Side-chain swaps in a nanobody against YbeY

The target is the endoribonuclease YbeY from Leucothrix.

Target sequence: MFQLEVQCDESLVVDADWLKKCAAQAYSGDSEQGSAVLRIVGRDEAQTLNRDYREKDYATNILSFPSDFGDLPEGVLDEEEAGYLGDLVVCTEVVYDEAQQQQKTLSDHWAHLVIHGVLHLQGYDHIEEQEAQIMESLEIKLLSELGVPDPYNETPKG

Starting nanobody, numbered sequentially along the chain: QVQLVESGGGLVQAGGSLRLSCTASGRYGPVRRWAWFRQAPGKEREFLATVREEKDSPYYMDSVKGRFTISRDKGKNTVYLQMDSLKPEDTAVYYCTAVGVDPFNRWYWGQGTQVTVSS

Predicted structure:
Amino acid sequence: MFQLEVQCDESLVVDADWLKKCAAQAYSGDSEQGSAVLRIVGRDEAQTLNRDYREKDYATNILSFPSDFGDLPEGVLDEEEAGYLGDLVVCTEVVYDEAQQQQKTLSDHWAHLVIHGVLHLQGYDHIEEQEAQIMESLEIKLLSELGVPDPYNETPKG
Amino acid sequence: QVQLVESGGGLVQAGGSLRLSCTASGRYGPVRRWAWFRQAPGKEREFLATVREEKDSPYYMDSVKGRFTISRDKGKNTVYLQMDSLKPEDTAVYYCTAVGVDPFNRWYWGQGTQVTVSS
């Protein structure tokens, strides 16, 4: 069973059980001990991390930090560690603003971002157009299984 | 940022013992795994031992198994390497490494501490 550890210093306005369900939906590994950490941060920290690790000086919605145990000999990690995908860092304020701007429910927007992040931790990328199409198609499929509408369709009129 | 600081190195006679320690500090989440490496002059860096923070199940390379013991102190964010029955071949710079949760999920390396074993 995939395990998402949610770390939040403040009150989380979205149901943590929903976030865990979304992450599990996006997990495609064979390990029965797959896991990731999702850390909730404010705008200042999100901006600092995006600047320091992505060279972009603004608060972004989500950052993915895949695990890297590459310095150890193969086989020294246990199953739990081998199944650990890495960390997601999410700025709740940016996610909230985006959901309002895009006329999405907060729940639906979080689902998309968590799935997007977990796919990144597993090696999916969207730098090239072909990779983006593959990743977006998978996101749409996974979201539909959760009852969440296609996030790439036109914004509903309000 | 995470900083790892090693200490406890020095000069010791063959057959002697040293205890190295390494403390993690800075903007820091829980350590998930500690490891020790060393690099002798003119040689590639060598992995020695590793242990999880949450599970006391250390792994050792054959070259040090039975002589070196890795342990940690959860309350102090510190890992130790007890080195017994030291040989001149153990002369090297010893590096502590760690991977933690917050927010960088990467191996961090200390600056190293010199261990010199005289015959």
């Amino acid at each position: 069973m995939f395990q998402l550890e949610v770390q939040c210093d403040e009150s989380l306005v979205v149901d943590a059980d929903w976030l865990k369900k979304c992450a599990a939906q996006a997990y495609s590994g064979d390990s029965e001990q797959g896991s990731a950490v999702l850390r909730i941060v404010g705008r200042d920290e999100a901006q600092t991390l995006n600047r320091d690790y992505r060279e972009k000086d603004y608060a972004t919605n989500i950052l993915s930090f895949p695990s890297d145990f590459g310095d150890l000999p193969e086989g020294v990690l246990d199953e739990e560690e081998a199944g650990y995908l890495g960390d997601l860092v999410v700025c709740t304020e940016v996610v909230y603003d985006e959901a309002q701007q895009q006329q999405k429910t907060l729940s639906d927007h979080w689902a998309h971002l968590v799935i997007h992040g977990v796919l990144h931790l597993q090696g999916y990328d969207h730098i090239e157009e072909q990779e983006a199409q593959i990743m977006e198609s998978l996101e749409i499929k996974l979201l539909s299984e959760l009852g969440v509408p296609d996030p790439y369709n036109e914004t509903p009129k309000g | 940022q995470v900083q790892l600081v090693e200490s406890g190195g020095g000069l010791v006679q063959a057959g002697g013992s040293l205890r190295l320690s390494c403390t993690a500090s800075g903007r820091y989440g829980p350590v998930r795994r500690w490891a020790w490496f060393r690099q002798a002059p003119g040689k590639e860096r060598e992995f020695l031992a590793t242990v999880r923070e949450e599970k006391d199940s250390p792994y050792y390379m054959d070259s040090v198994k039975g002589r070196f013991t890795i342990s940690r102190d959860k309350g102090k964010n510190t890992v130790y390497l007890q080195m017994d029955s030291l040989k001149p071949e153990d002369t090297a710079v010893y590096y502590c490494t760690a991977v933690g949760v917050d927010p960088f999920n990467r191996w961090y390396w200390g600056q190293g501490t010199q261990v010199t074993v005289s015959s």

All structures and binding outcomes here were computed, and none was measured.

The first design made the swap Arg52Lys in the binder's CDR2, and the predicted strength of binding held about level. Arginine had formed salt bridges with the target's Asp78, Glu80 and Glu81. Lysine kept the bridge to Asp78 and still lay against Glu81, which suggests that the wider network was dispensable. The starting nanobody remained the best design so far.

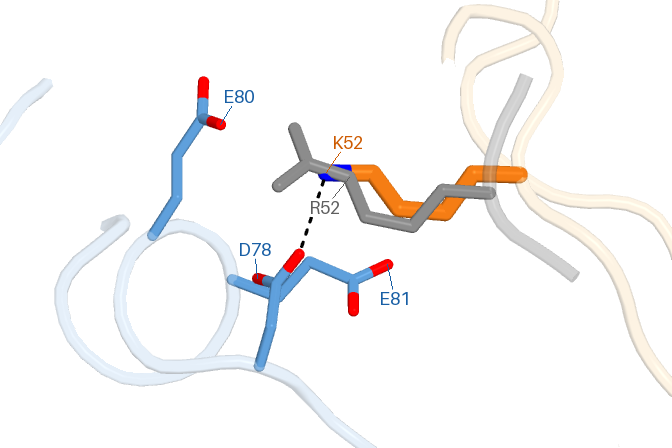
Arg52Lys beside target Asp78, Glu80 and Glu81, with the old side chain gray, the new one orange and target residues blue. These views use one predicted model apiece and draw its polar contacts as dashes; a bond that most other predictions lack is treated as absent in the text.

Arg27Gly/Arg32Ile/Arg33Tyr/Tyr59Pro made the nanobody a far poorer predicted binder and was dropped. The CDR1 arginines had paired with the target's Glu45, Asp87 and Glu81, respectively, while Tyr59 in CDR2 had rested on target Val76. No reliable pose emerged. Stripping positive charge from a binder facing such an acidic surface was a plausible cause, though proline could also have distorted the backbone.

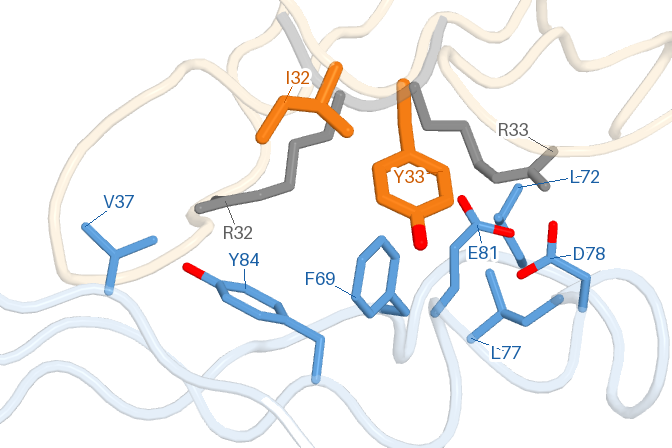
Arg33Tyr and Arg32Ile laid onto the earlier pose, near target Leu77, Glu81 and Tyr84.

With Arg52Lys/Val99Trp/Val101Arg/Phe104Ile, one would expect tighter binding than with the start. In CDR3, Val99 had touched the target's Phe69, and the larger tryptophan reached Tyr84 as well. Val101 had only grazed the target, whereas arginine hydrogen-bonded to that same Tyr84. Ile104 kept the old phenylalanine's contact with target Tyr53 and traded Leu49 for Phe65. Since Arg52Lys alone had been neutral, the gain probably came from CDR3, though it could not be assigned to one swap. All four were carried forward.

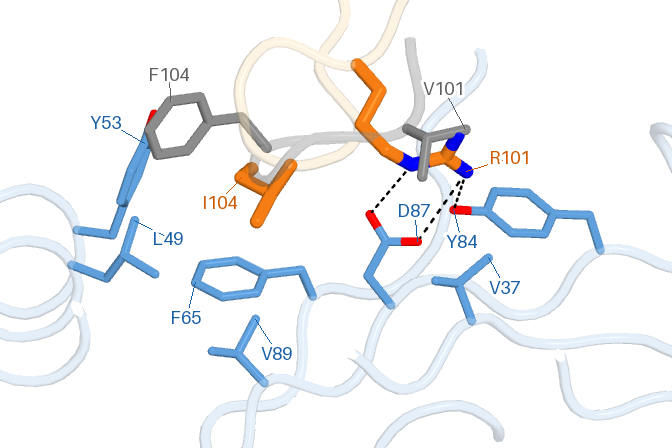
Phe104Ile and Val101Arg among target Leu49, Tyr53, Phe65, Tyr84 and Asp87.

Thr50Ala/Tyr59Asn/Asn105Ala was likely detrimental to binding relative to this new best, and was set aside. The binder's Thr50 had made little contact, and Asn59 still reached target Val76. The clearer change was in CDR3, where Asn105 had hydrogen-bonded to target Asp87 and the backbone of Phe65. Alanine kept the bond from its own backbone to Asp87 but could make none through its side chain, which may have contributed.

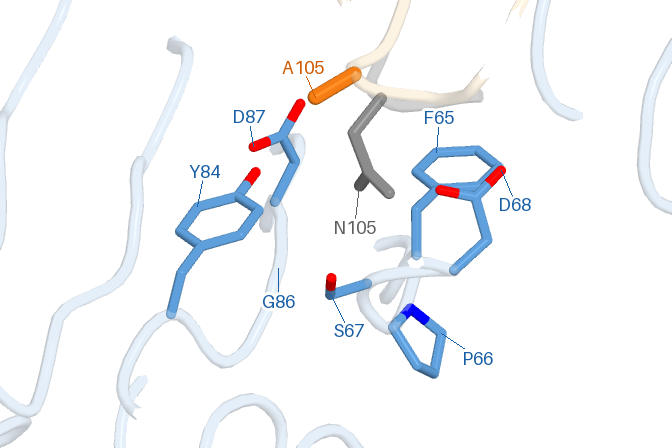
Asn105Ala near target Phe65, Tyr84 and Asp87.

For Arg101Lys/Pro103Lys/Asn105Val, all in CDR3, predicted binding strength fell, so none was kept. Lys101 lacked the arginine's hydrogen bond to target Tyr84. Lys103 preserved a backbone hydrogen bond to target Arg39 but gave up the proline's nonpolar contact with Leu49. Val105 still sat against target Tyr84 and Asp87, without the asparagine's side-chain bonds. Any of these losses could have mattered.

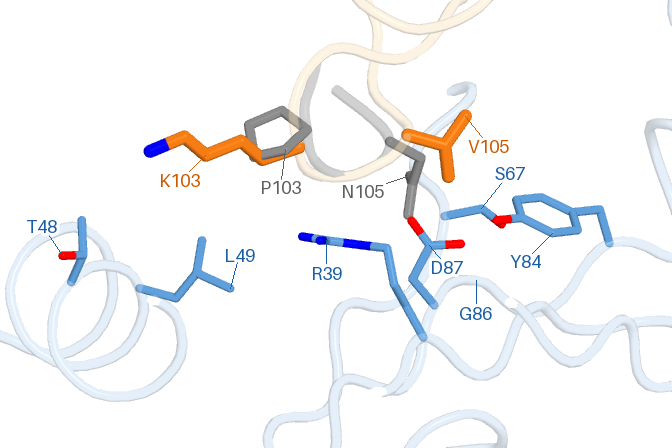
Asn105Val and Pro103Lys with target Arg39, Leu49, Tyr84 and Asp87.

Relative to the best design so far, Arg33Phe/Lys52Gln/Trp99Tyr/Pro103Ser gave a much poorer predicted binder and was discarded. The model could not place it with any confidence. The swaps removed the charges that had paired with target Glu81 and Asp78, shrank the ring lying on Phe69 and Tyr84, and replaced the rigid proline on Leu49. Lost charge pairing was again a reasonable suspect, but only one of several.

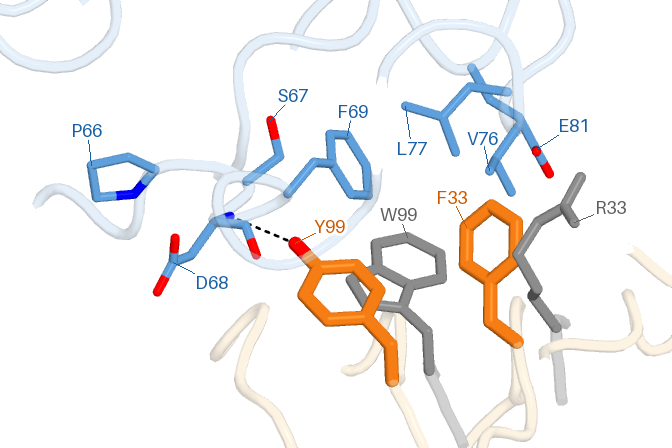
Arg33Phe and Trp99Tyr near target Phe69, Leu77 and Glu81.

Asp102Gly, in CDR3, was expected to bind more tightly and became the best design so far. The aspartate had bridged to target Arg39 in the starting complex, but by now it only brushed Tyr53. Glycine made no lasting contact itself. Nearby, the binder's Trp99 and Trp107 gained hydrogen bonds to target Asp68, and Ile104 settled against Asp87. Glycine's flexibility may have let the loop seat better, and shedding an unpaired negative charge may have helped too.

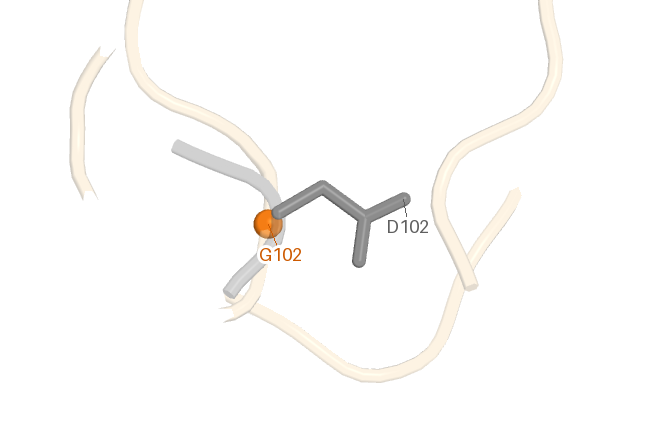
Asp102Gly, with no target residue close enough to be drawn.

Asn105Leu on its own was likely harmful to binding and was not adopted. Leucine kept the packing on target Tyr84 and the backbone bond to Asp87, but lost the asparagine's side-chain hydrogen bonds to both. The binder's Arg101 picked up polar contacts with those same residues, while Trp99 lost its hold on target Asp68 and Tyr84. In this version of the loop, the exchange apparently did not pay.

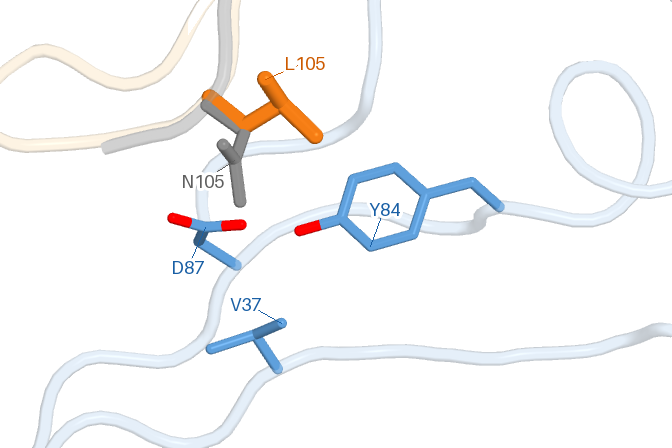
Asn105Leu beside target Val37, Tyr84 and Asp87.

With Tyr28Asn/Lys52Pro/Tyr59Arg/Arg106Glu, computed binding weakened, and the design was dropped. Pro52 lost the lysine's contacts with target Asp78 and Glu81. In CDR3, Glu106 gave up the arginine's salt bridge to target Asp68 and hydrogen-bonded to Tyr53. Position 28 in CDR1 had hardly been involved, and Arg59 stayed on target Val76. The whole pose also moved, making blame hard to assign.

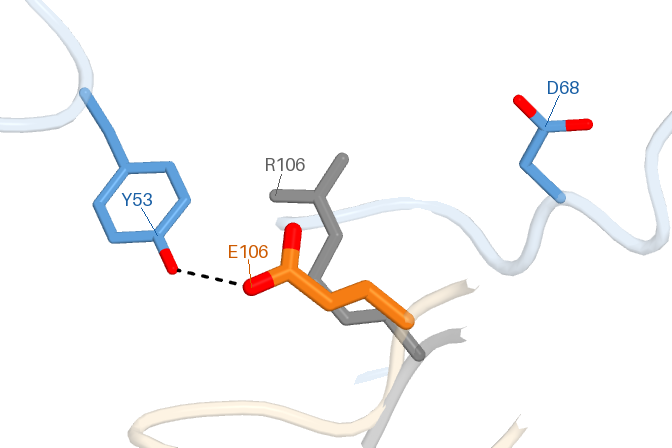
Arg106Glu with target Tyr53 and Asp68.

Lys52Asn/Tyr59Val/Trp107Val also made a poorer predicted binder and was not kept. The binder's Trp107, in CDR3, had covered the target loop at Asp68, Phe69, Asp71 and Leu72 and hydrogen-bonded to Asp68. Valine scarcely reached Asp68. Asn52 exchanged the salt bridge to target Asp78 for a hydrogen bond to Glu81, Val59 stayed on Val76, and the pose shifted. Losing the broad tryptophan ring seemed the likeliest cost.

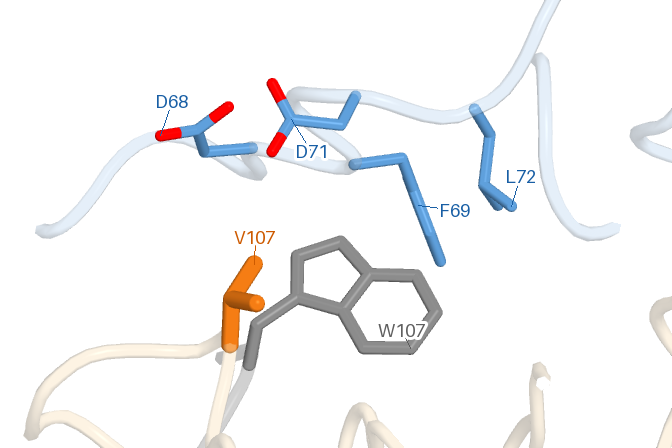
Trp107Val against target Asp68, Phe69, Asp71 and Leu72.

One would expect Gly100Ala/Asn105Leu/Arg106Glu to bind more tightly than the best design so far, and all three swaps were carried forward. Ala100, like the glycine, had no stable target contact. Leu105 packed on target Tyr84, with the binder's Arg101 hydrogen-bonding to that tyrosine. Glu106 again exchanged the bridge to target Asp68 for a hydrogen bond to Tyr53.

Leu105 had hurt alone, so its effect either depended on its neighbors or was outweighed by theirs. Alanine might have steadied the loop, and glutamate might have anchored it, but the contacts did not settle the question.

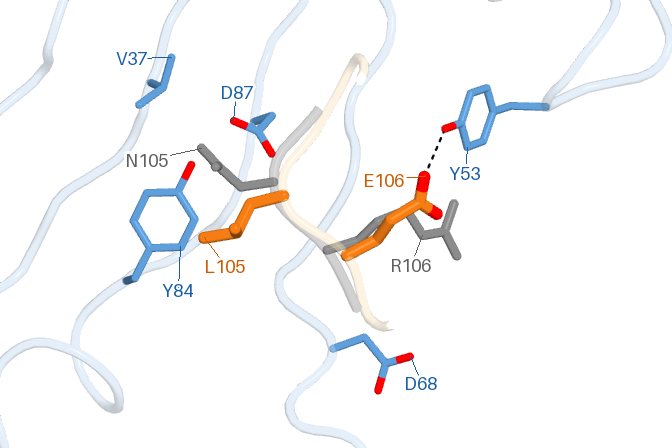
Asn105Leu and Arg106Glu near target Tyr53, Asp68, Tyr84 and Asp87.

Thr50Leu/Tyr59Ala/Leu105Val/Glu106Gly was likely very damaging to binding and was rejected. No dependable pose was found. The swaps added bulk at binder position 50, cut back the side chains on target Val76 and Tyr84, and removed the one bonded to Tyr53. Weakening CDR2 and CDR3 contacts together may have been too much.

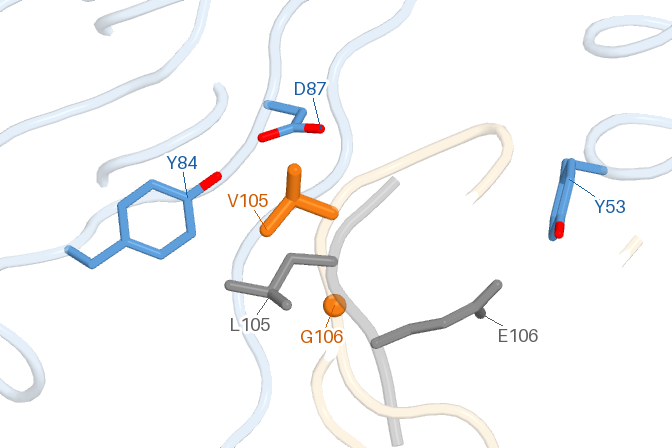
Leu105Val and Glu106Gly with target Tyr53, Tyr84 and Asp87.

For Glu106Phe alone, predicted binding strength declined, so glutamate stayed. Phenylalanine still packed against target Tyr53 but could not hydrogen-bond to it. No other contact changed, which suggested that the polar bond was worth more here than an aromatic ring.

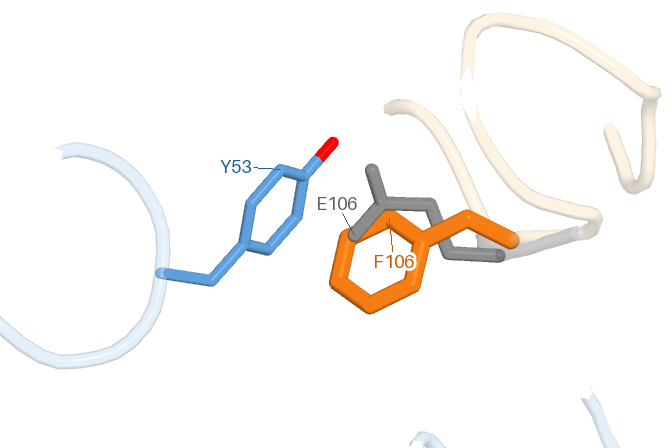
Glu106Phe beside target Tyr53.

Tyr59Leu/Pro103Phe/Glu106Val turned the nanobody into a far poorer predicted binder and was dropped. Leu59 kept the contact with target Val76. Phe103 still lay on target Leu49, but the backbone hydrogen bond to Arg39 disappeared, perhaps because proline had been holding the turn in shape. Val106 lost touch with target Tyr53 entirely.

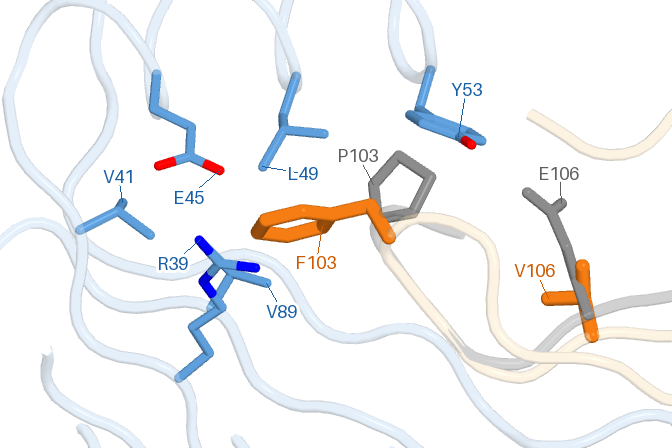
Pro103Phe and Glu106Val near target Arg39, Leu49 and Tyr53.

Ile104Val/Leu105Tyr/Glu106Ser was expected to bind much more weakly and was discarded too. The shorter Val104 and Ser106 both let go of target Tyr53. Bulky Tyr105 only skimmed target Tyr84 and Asp87 and lost the backbone bond to the latter. The binder's Arg101 also lost both of those partners and ended up near the target's Arg39, where like charges would repel. The damage appeared to spread through the loop.

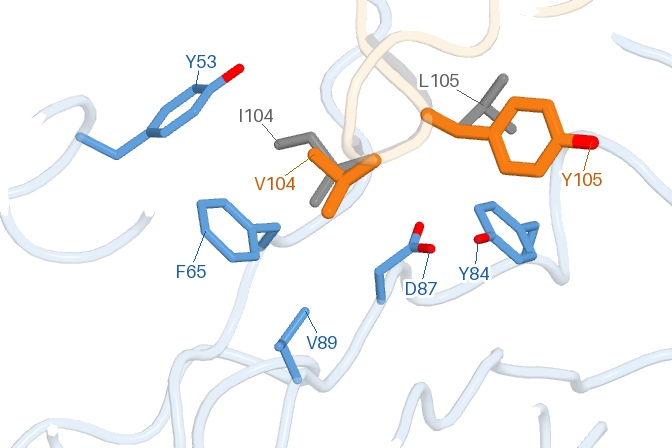
Ile104Val and Leu105Tyr among target Tyr53, Phe65, Tyr84 and Asp87.

Tyr59Phe/Arg101Lys/Leu105Val/Trp107Ser was likely unfavorable for binding and was not carried forward. Phe59 and Val105 kept their predecessors' contacts. Lys101 retained the salt bridge to target Asp87 but not the hydrogen bond to Tyr84. Ser107 lost the tryptophan's entire grip on the target's Asp68, Phe69, Gly70 and Leu72. The binder's Trp99 took up contacts with part of that loop, apparently without making up the difference.

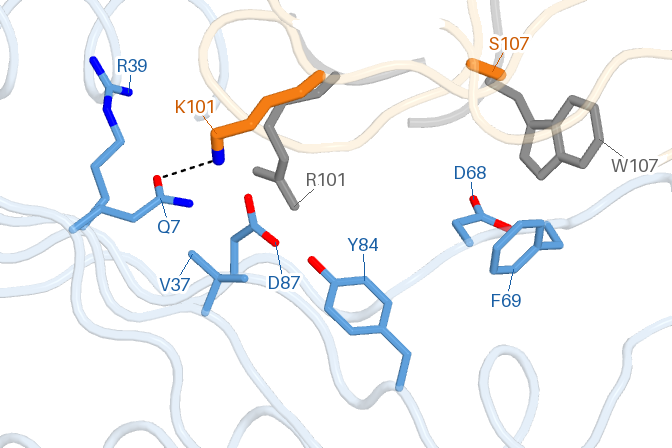
Arg101Lys and Trp107Ser with target Asp68, Phe69, Tyr84 and Asp87.

With Arg101Asn alone, modelled binding strength dropped, and arginine was retained. The short, neutral asparagine held neither the salt bridge to target Asp87 nor the hydrogen bond to Tyr84. Together with the lysine variants, this suggested that the site rewarded arginine's mix of reach, charge and hydrogen-bond donors.

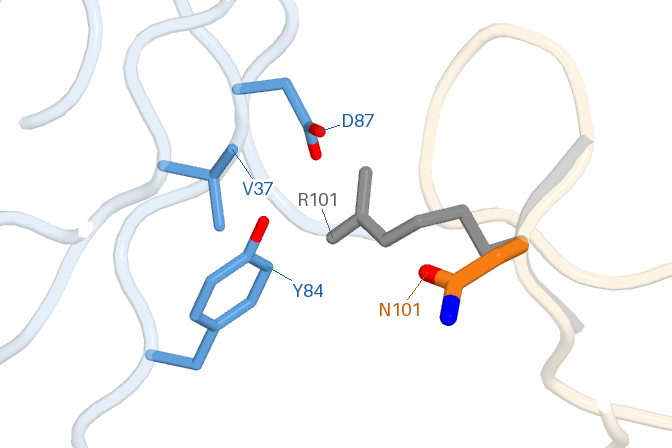
Arg101Asn near target Val37, Tyr84 and Asp87.

Tyr59Phe by itself left the nanobody an about equivalent predicted binder, and tyrosine stayed. Both rings rested on target Val76, so the hydroxyl seemed to add little. This swap was therefore unlikely to have caused the loss when it appeared alongside Arg101Lys/Leu105Val/Trp107Ser.

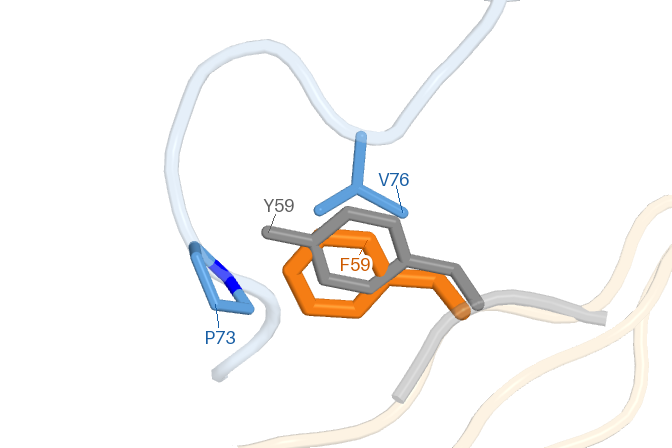
Tyr59Phe beside target Pro73 and Val76.

The best design overall carried Arg52Lys/Val99Trp/Gly100Ala/Val101Arg/Asp102Gly/Phe104Ile/Asn105Leu/Arg106Glu. It was predicted to bind far better than the start, with a confidently modelled interface.

Final sequence: QVQLVESGGGLVQAGGSLRLSCTASGRYGPVRRWAWFRQAPGKEREFLATVKEEKDSPYYMDSVKGRFTISRDKGKNTVYLQMDSLKPEDTAVYYCTAWARGPILEWYWGQGTQVTVSS

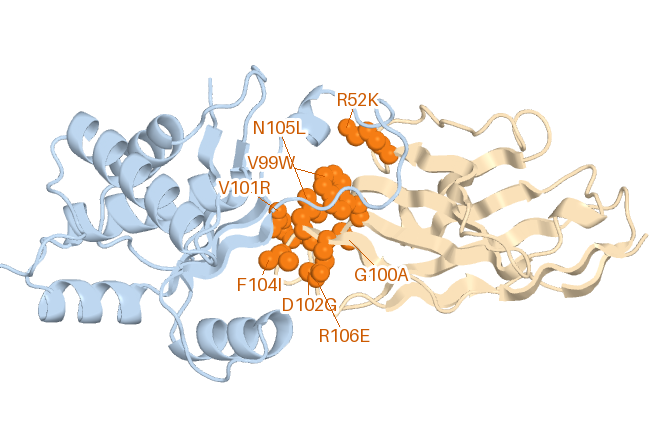
The final complex, with the target pale blue, the binder pale orange and side chains that differ from the start as orange spheres.

Taken together, the predictions favored a binder whose CDR3 carried most of the interface. They favored large aromatics at binder positions 99 and 107, with Trp99 on target Phe69, Glu81 and Tyr84 and Trp107 on the loop from Asp68 to Leu72. Pro103 and Ile104 supplied nonpolar packing against target Leu49, Tyr53 and Phe65. The clearest single-swap evidence supported Arg101 for target Tyr84 and Asp87, flexible Gly102 over aspartate, and hydrogen-bonding Glu106 over phenylalanine for target Tyr53. Position 105 depended on context, with leucine favored only in the company of Ala100 and Glu106.

Outside CDR3, the favored designs kept Arg33 and either lysine or arginine at 52, facing the target's Glu81 and Asp78. Tyrosine or phenylalanine at 59 served on target Val76, while the framework's Phe37 and Phe47 lay against the target stretch from Asp71 to Pro73. The predictions argued against shortening and neutralizing Arg101 or giving up the hydrogen bond from 106. Less certainly, since these swaps came only in combinations, they also disfavored removing the positive charges at 33 and 52, replacing Pro103 or shrinking Trp107.